Shaping a minibinder against a Marinilactibacillus head decoration protein

A tyrosine in a loop of the target, the head decoration protein from Marinilactibacillus, offered a binder three kinds of contact: an aromatic ring, a hydroxyl group and a backbone available for pairing. All structures here were computed, and every effect on binding was a model's judgment of the interface, not a measurement.

Target sequence: MNTTEFGTSKNVLYDGIYKAVPVTIDSENVTAVDGKKVMPAGTLIKGASASVFTDREQNVVATTGASGDIDGILLYDVDVTDGDAPGSCVYHATVWADKVEATISANVRSKLNQITFVQG

Starting binder sequence: SAEKRRRRKALVRRFRRLIFEAHRRAAGLPADDENENVEYNVDREAERRETERLQREFRRLLREINQ

Computed backbone of the complex, before any changes:
């Protein structure tokens, strides 16, 4: 079977226990690769101008998390090739550190203080 | 156009809710409960499959709006 990039999101969770909020993934700044724009599972995300926990309708964007706010971790790959798309923002869970799309810095640990990062 | 932008936003809101409801069903929780501060404990593979199905349907409908 052909491995499909759109139907085979990596599993960033250590187990099946998590809390998440629904969000809208902003398509404007997602880099296209071979004509597809995909924000991968494990991306650190934040509301574009305010926390998604205070403004549920605003778009979320990727962040490196090196500084500034972080609202959560993207649970599944989201294809935004055709425009903004729904996604799930995990804010409480046990997460494989090596599946996060960023360095797990002190800022990341501080801002995502309900997430335990485990080495895998 | 403004009409297409409005339709795209409405579609995103609809599928945010459908995916959220699917996650709650996978966790054995009421789909219409508005409390998002609830810990899920789910079969991740079944949840992934249903989520991916909904994502495919969303993209199909989005492309129809974009035409």
């Amino acid at each position: 079977m052909n491995t499909t990039e759109f139907g085979t999101s990596k599993n960033v969770l250590y187990d099946g226990i998590y809390k998440a909020v629904p969000v809208t993934i902003d398509s404007e700044n997602v880099t296209a690769v071979d004509g597809k724009k995909v924000m991968p599972a494990g991306t650190l995300i934040k509301g574009a101008s305010a926390s998604v926990f205070t403004d549920r309708e605003q778009n979320v964007v990727a962040t490196t998390g090196a500084s500034g706010d972080i609202d959560g971790i993207l649970l599944y790959d989201v294809d935004v090739t055709d425009g903004d798309a729904p996604g799930s923002c995990v804010y409480h869970a046990t997460v494989w550190a090596d599946k996060v799309e960023a360095t797990i810095s002190a800022n990341v640990r501080s801002k995502l203080n309900q997430i335990t990062f485990v080495q895998g | 156009s403004a009409e297409k932008r409005r339709r795209r936003k409405a579609l995103v809101r609809r599928f945010r809710r459908l995916i959220f409801e699917a996650h709650r069903r996978a966790a054995g929780l009421p789909a219409d409960d508005e409390n998002e501060n609830v810990e899920y404990n789910v079969d991740r593979e079944a949840e992934r499959r249903e989520t991916e199905r909904l994502q495919r349907e969303f993209r199909r409908l989005l492309r129809e709006i974009n035409q």

That tyrosine was target Y18. The starting binder, 67 residues long, met the site with two helices and a connecting loop. The first helix crossed the target strands bearing P22 and P86, the loop paired with the backbone of target G16 and Y18, and the second helix ran past target Y76 toward D82. This design served as the initial lead.

The first candidate tried E36D with E47L, and predicted binding rose. In the binder loop, the shorter D36 kept the salt bridge to target R56 but left target V21 and P22. In the second helix, L47 gave up glutamate's hydrogen bonds to target Y18 and Y76 while still lying against both, and binder H23 moved from target Y76 to Y18. Leucine plausibly suited this aromatic surface, although neither substitution was tested alone. Both were carried forward into the current lead.

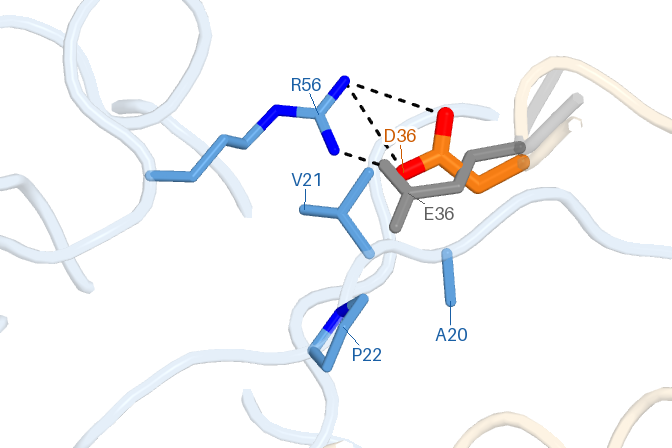
E36D beside target A20, V21, P22 and R56, with the old side chain gray, the new one orange and target residues blue. Only one of the repeated predictions is pictured each time, with dashes for its possible hydrogen bonds; the description keeps to bonds found in a majority of the models.

The candidate with R13D and F58T was predicted to bind less strongly. In the first helix, R13 had formed a salt bridge with target E57, whereas aspartate, sharing that residue's charge, found no steady partner. In the second, F58 had covered target A85 and P86, but the small threonine only grazed P86. Either loss could have been responsible.

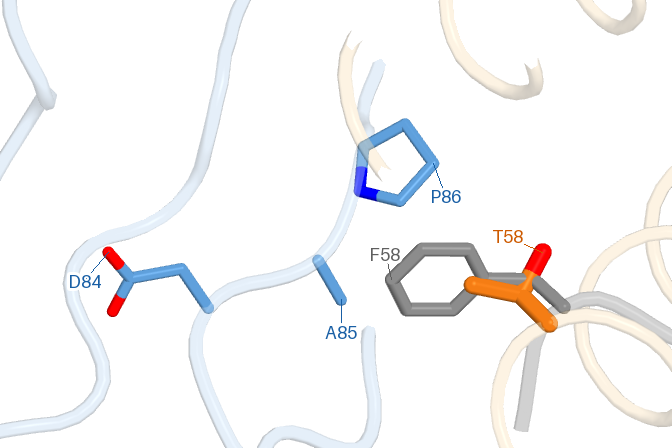
F58T beside target D84, A85 and P86.

L47Y with N66H marked a large predicted regression from the current lead. Near the binder's end, H66 preserved asparagine's hydrogen bond to the backbone of target D82. Binder Y47, however, lost leucine's contacts with target Y18 and Y76 and merely brushed target L75, while binder H23 lost its bond to target S88. A ring too bulky for position 47 was a reasonable inference, though the pairing left the blame uncertain.

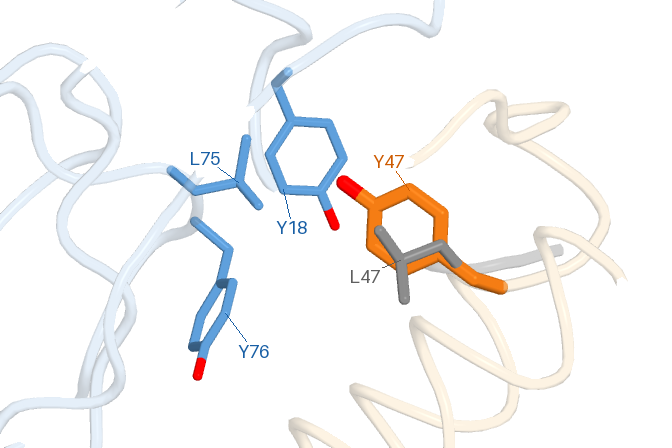
L47Y beside target Y18, L75 and Y76.

With R16F and R48K made, the binder was expected to bind worse. In the first helix, R16 had combined nonpolar packing with hydrogen bonds to the backbone of target P22 and R56 and a salt bridge to target E57. Phenylalanine retained the packing but could supply none of the polar links, which may have been the cost. In the second helix, K48 also traded target Y76 for S9.

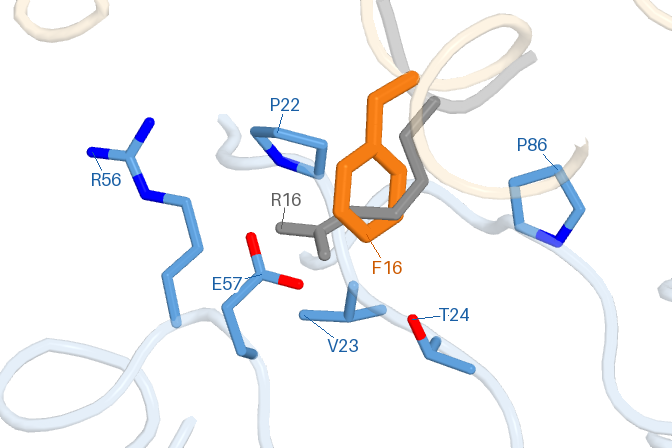
R16F among target P22, V23, T24, R56, E57 and P86.

The computation for V38D gave essentially unaltered binding. This loop valine had only skimmed target Y18 and K19, and aspartate did likewise, with a faint added touch on target A20. Such a marginal side chain apparently had little to gain or lose, and the current lead stayed.

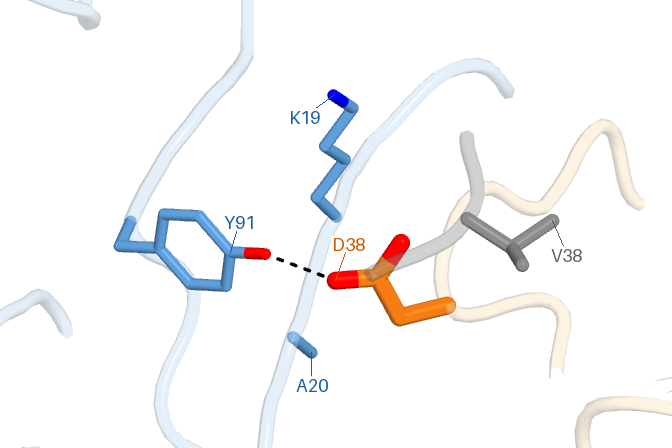
V38D near target K19, A20 and Y91.

Evaluated together, R44K and L47K gave weaker predicted binding than the current lead. Early in the second helix, R44 had hydrogen bonded to the backbone of target L13 and Y14, whereas lysine scarcely reached target N11. Binder K47 replaced packing against target Y18 and Y76 with a hydrogen bond to Y18. The whole binder also shifted on the target, making the two effects hard to separate.

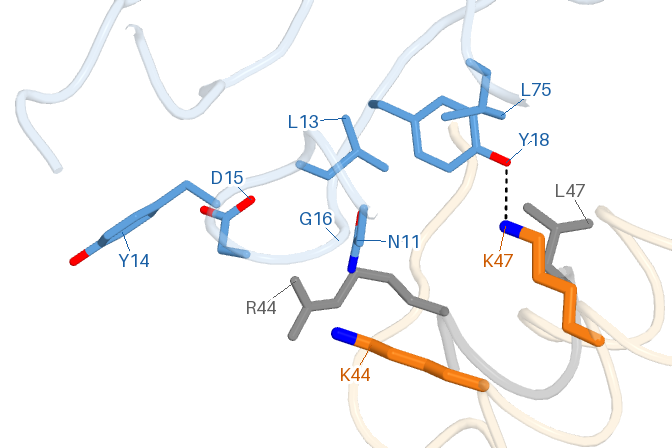
R44K and L47K with target N11, L13, Y14, D15, G16, Y18 and L75.

When H23Y was tried, modelled binding dropped. From the first helix, histidine had bridged target Y18 and S88 through hydrogen bonds. Tyrosine still rested on target Y18 and bonded to its backbone, but the S88 link disappeared, as did the salt bridge from binder D36 to target R56. The compact imidazole, with its two nitrogens, probably fitted this gap better.

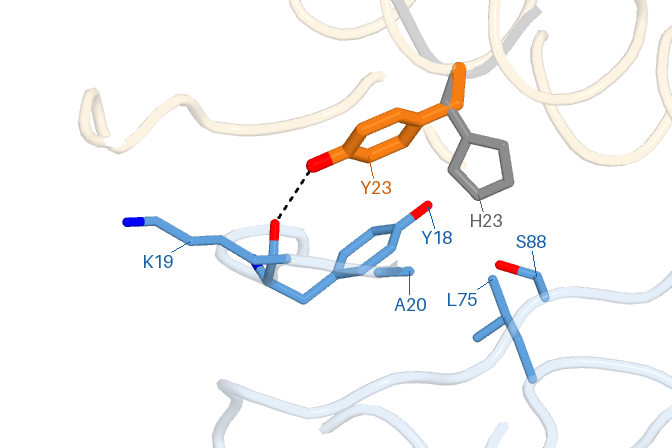
H23Y among target Y18, K19, A20, L75 and S88.

The V42Y candidate probably bound less strongly, according to the model. Loop residue V42 had leaned on target Y18 while pairing its backbone with target G16. Tyrosine reached farther, to target L13, but the backbone bond was lost and binder R44 let go of target Y14, D15 and G16. The added bulk seemed to disturb the loop's alignment.

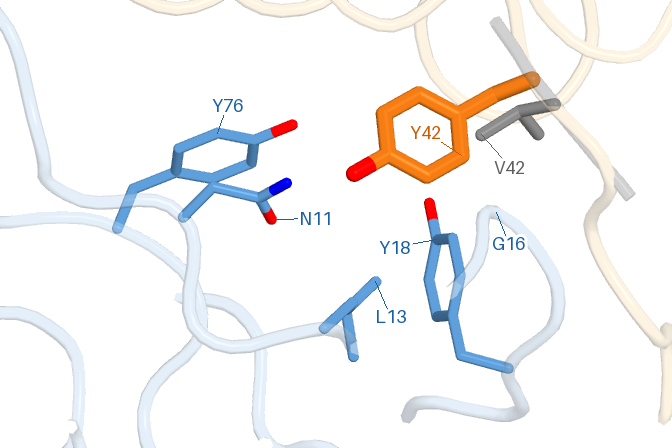
V42Y among target N11, L13, G16, Y18 and Y76.

F15W with E45D registered no appreciable predicted change and was not kept. In the first helix, tryptophan only grazed target P86, as phenylalanine had, and neither acid at position 45 in the second helix engaged the target steadily. Binder R16 lost its bond to the backbone of target R56, suggesting that this particular link was dispensable.

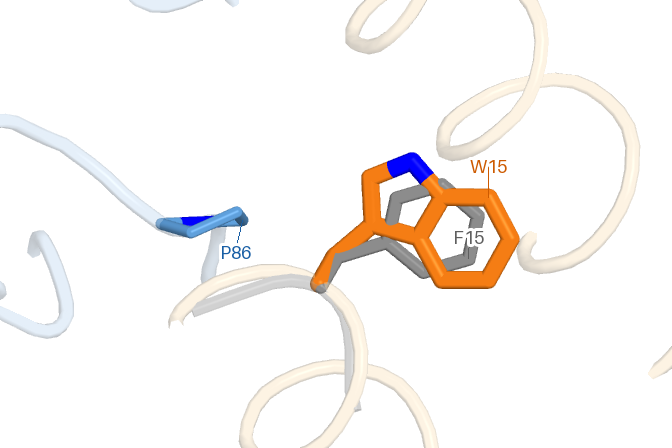
F15W near target P86.

Once V12A and E39L were made, the model expected worse binding. In the first helix, V12 had sat against target T24, which alanine hardly reached. In the loop, L39 kept glutamate's contacts with target I17 and K19 and added Y18, but removed a negative charge beside that lysine. Lost packing, lost charge complementarity or both could have accounted for the result.

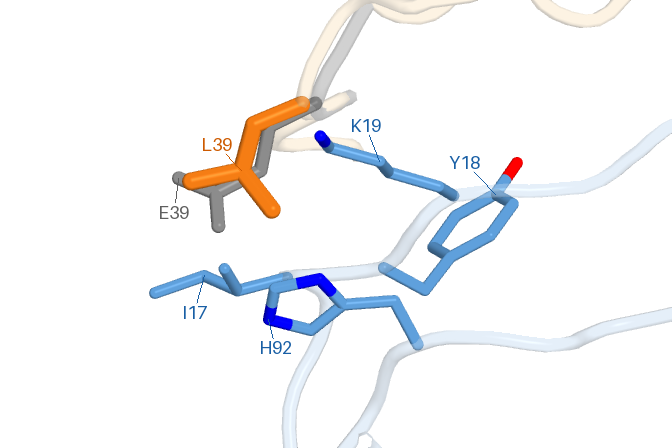
E39L beside target I17, Y18, K19 and H92.

For L47K alone, computed binding was weaker. Lysine again formed a hydrogen bond to target Y18 in place of leucine's packing on target Y18 and Y76. Binder H23 and N37 also lost their bonds to target S88 and K19, respectively. This substitution was thus unfavorable even without R44K. Taken with the tyrosine candidate, it suggested that position 47 preferred a moderately sized aliphatic group.

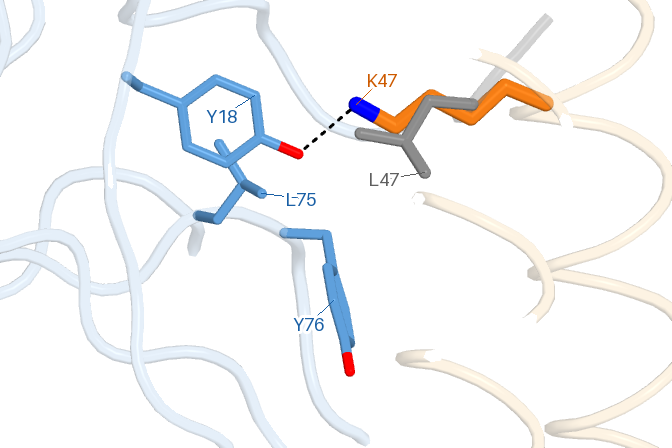
L47K beside target Y18, L75 and Y76.

On evaluation, N41L was predicted to bind far more weakly than the current lead. The loop asparagine had lain against target I17, whereas leucine made only glancing contact with target G16, and binder H23 lost its packing on target Y18 and its bond to S88. Position 41 lay between binder Y40 and V42, the two backbone-pairing residues, so asparagine may have supported a loop shape that leucine could not.

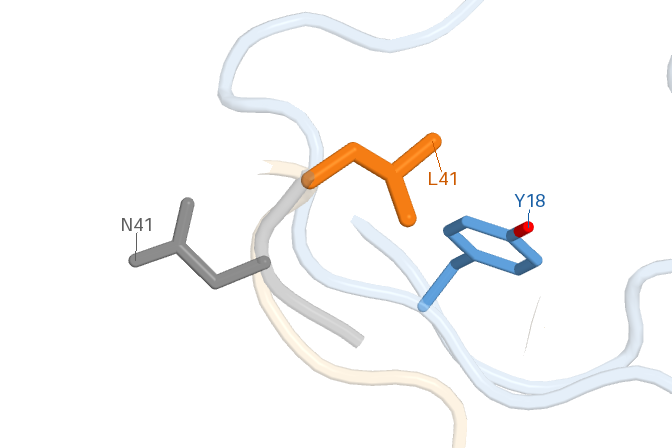
N41L near target Y18, with the old binder laid onto the new pose.

N35D was tried next, and binding rose in the model. Neither residue at this loop position held a steady target contact. Elsewhere, binder Q55 settled against target Y76 as binder L47 and R48 left it. These contacts did not explain the gain, though an effect on loop shape or charge was conceivable. N35D joined E36D and E47L in the current lead.

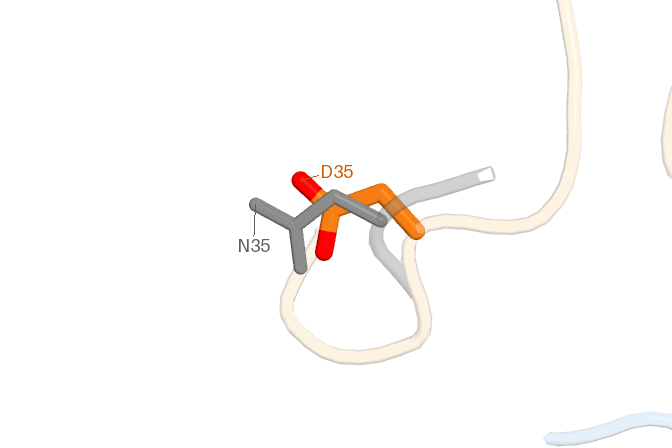
N35D, with no target residue close enough to be drawn.

The R49Q candidate was predicted to bind about as strongly and was not adopted. Neither side chain at this position in the second helix had a lasting partner on the target, consistent with its charge mattering little to the interface.

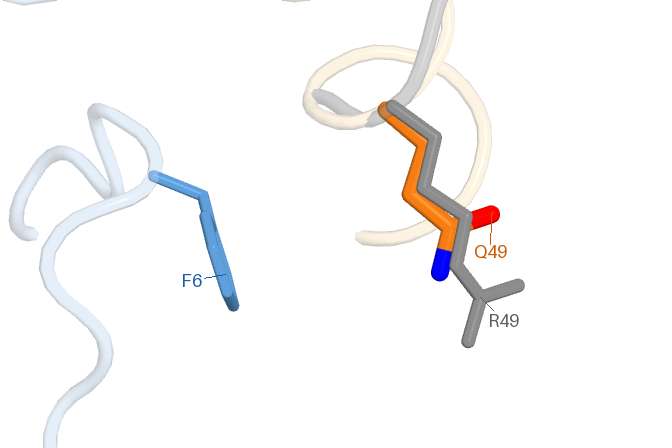
R49Q with target F6.

R44Q amounted to no clear change from the current lead in predicted binding. Arginine's hydrogen bonds to the backbone of target L13 and Y14 gave way to one from glutamine to target N11, while contact with target G16 remained. The new bond may have compensated, something the earlier lysine had not managed. The current lead kept its arginine.

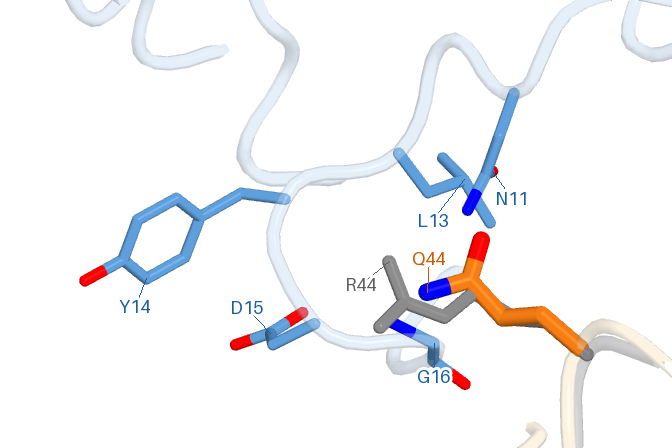
R44Q beside target N11, L13, Y14, D15 and G16.

With R16Y and F58Y in place, the binder was expected to bind far worse. Binder Y16 kept arginine's packing and hydrogen bonded to target T24, but lost the bonds to the backbone of target P22 and R56. Binder Y58 stayed on target A85 and P86 and added a bond to the backbone of target D84. The contacts did not account for so large a drop. Both candidates with an aromatic residue at position 16 had fared poorly, hinting at a preference for arginine, but each carried a second substitution.

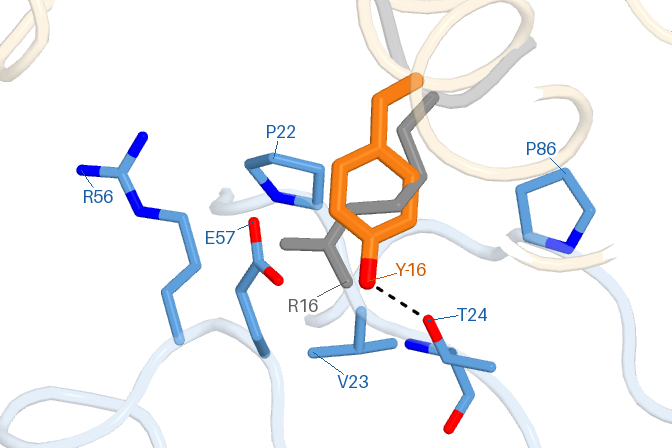
R16Y among target P22, V23, T24, R56, E57 and P86.

Computed binding for E21R with D36E was about the same, and neither substitution was kept. Position 21 in the first helix had no steady contact before or after, and restored E36 maintained the salt bridge to target R56. Either acid seemed adequate, which pointed indirectly to E47L as the source of the first gain.

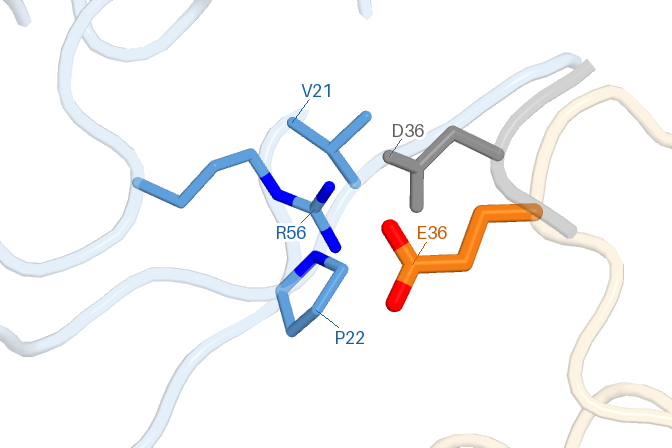
D36E beside target V21, P22 and R56.

The best design overall therefore carried N35D, E36D and E47L. It was predicted to bind far better than the start, and its interface was modelled with confidence.

Final binder sequence: SAEKRRRRKALVRRFRRLIFEAHRRAAGLPADDEDDNVEYNVDREALRRETERLQREFRRLLREINQ

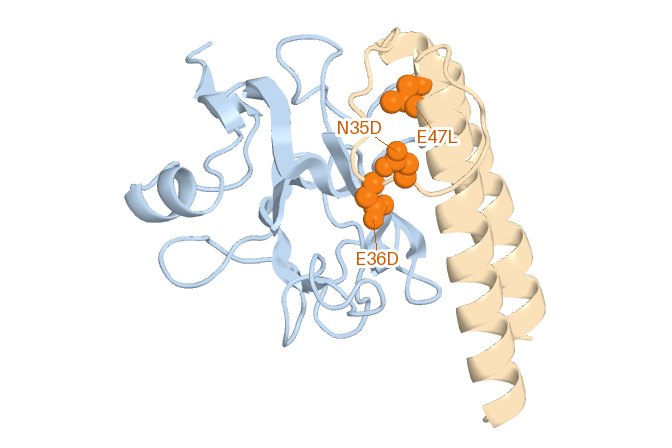
The final complex, with the target pale blue, the binder pale orange and side chains that differ from the start as orange spheres.

Around target Y18, the predictions favored a binder loop whose backbone paired with the target at positions 40 and 42, with asparagine at 41 and a compact valine at 42. They also favored histidine at binder position 23, bridging target Y18 and S88, and leucine at 47 against Y18. Aspartate was preferred at binder position 35 for reasons the contacts left open, and either acid at 36 served target R56.

Evidence elsewhere came from paired substitutions and was less certain. It favored keeping binder R16 across target P22 to T24, binder R13 opposite target E57, binder F58 over target A85 and P86, binder V12 on target T24 and binder E39 beside target K19. Binder positions 15, 21, 38, 45 and 49 tolerated the substitutions tried, and 44 accepted glutamine. The predictions argued against leucine at 41, tyrosine at 23 or 42, lysine at 47 and, more tentatively, aromatic rings at 16 or 47.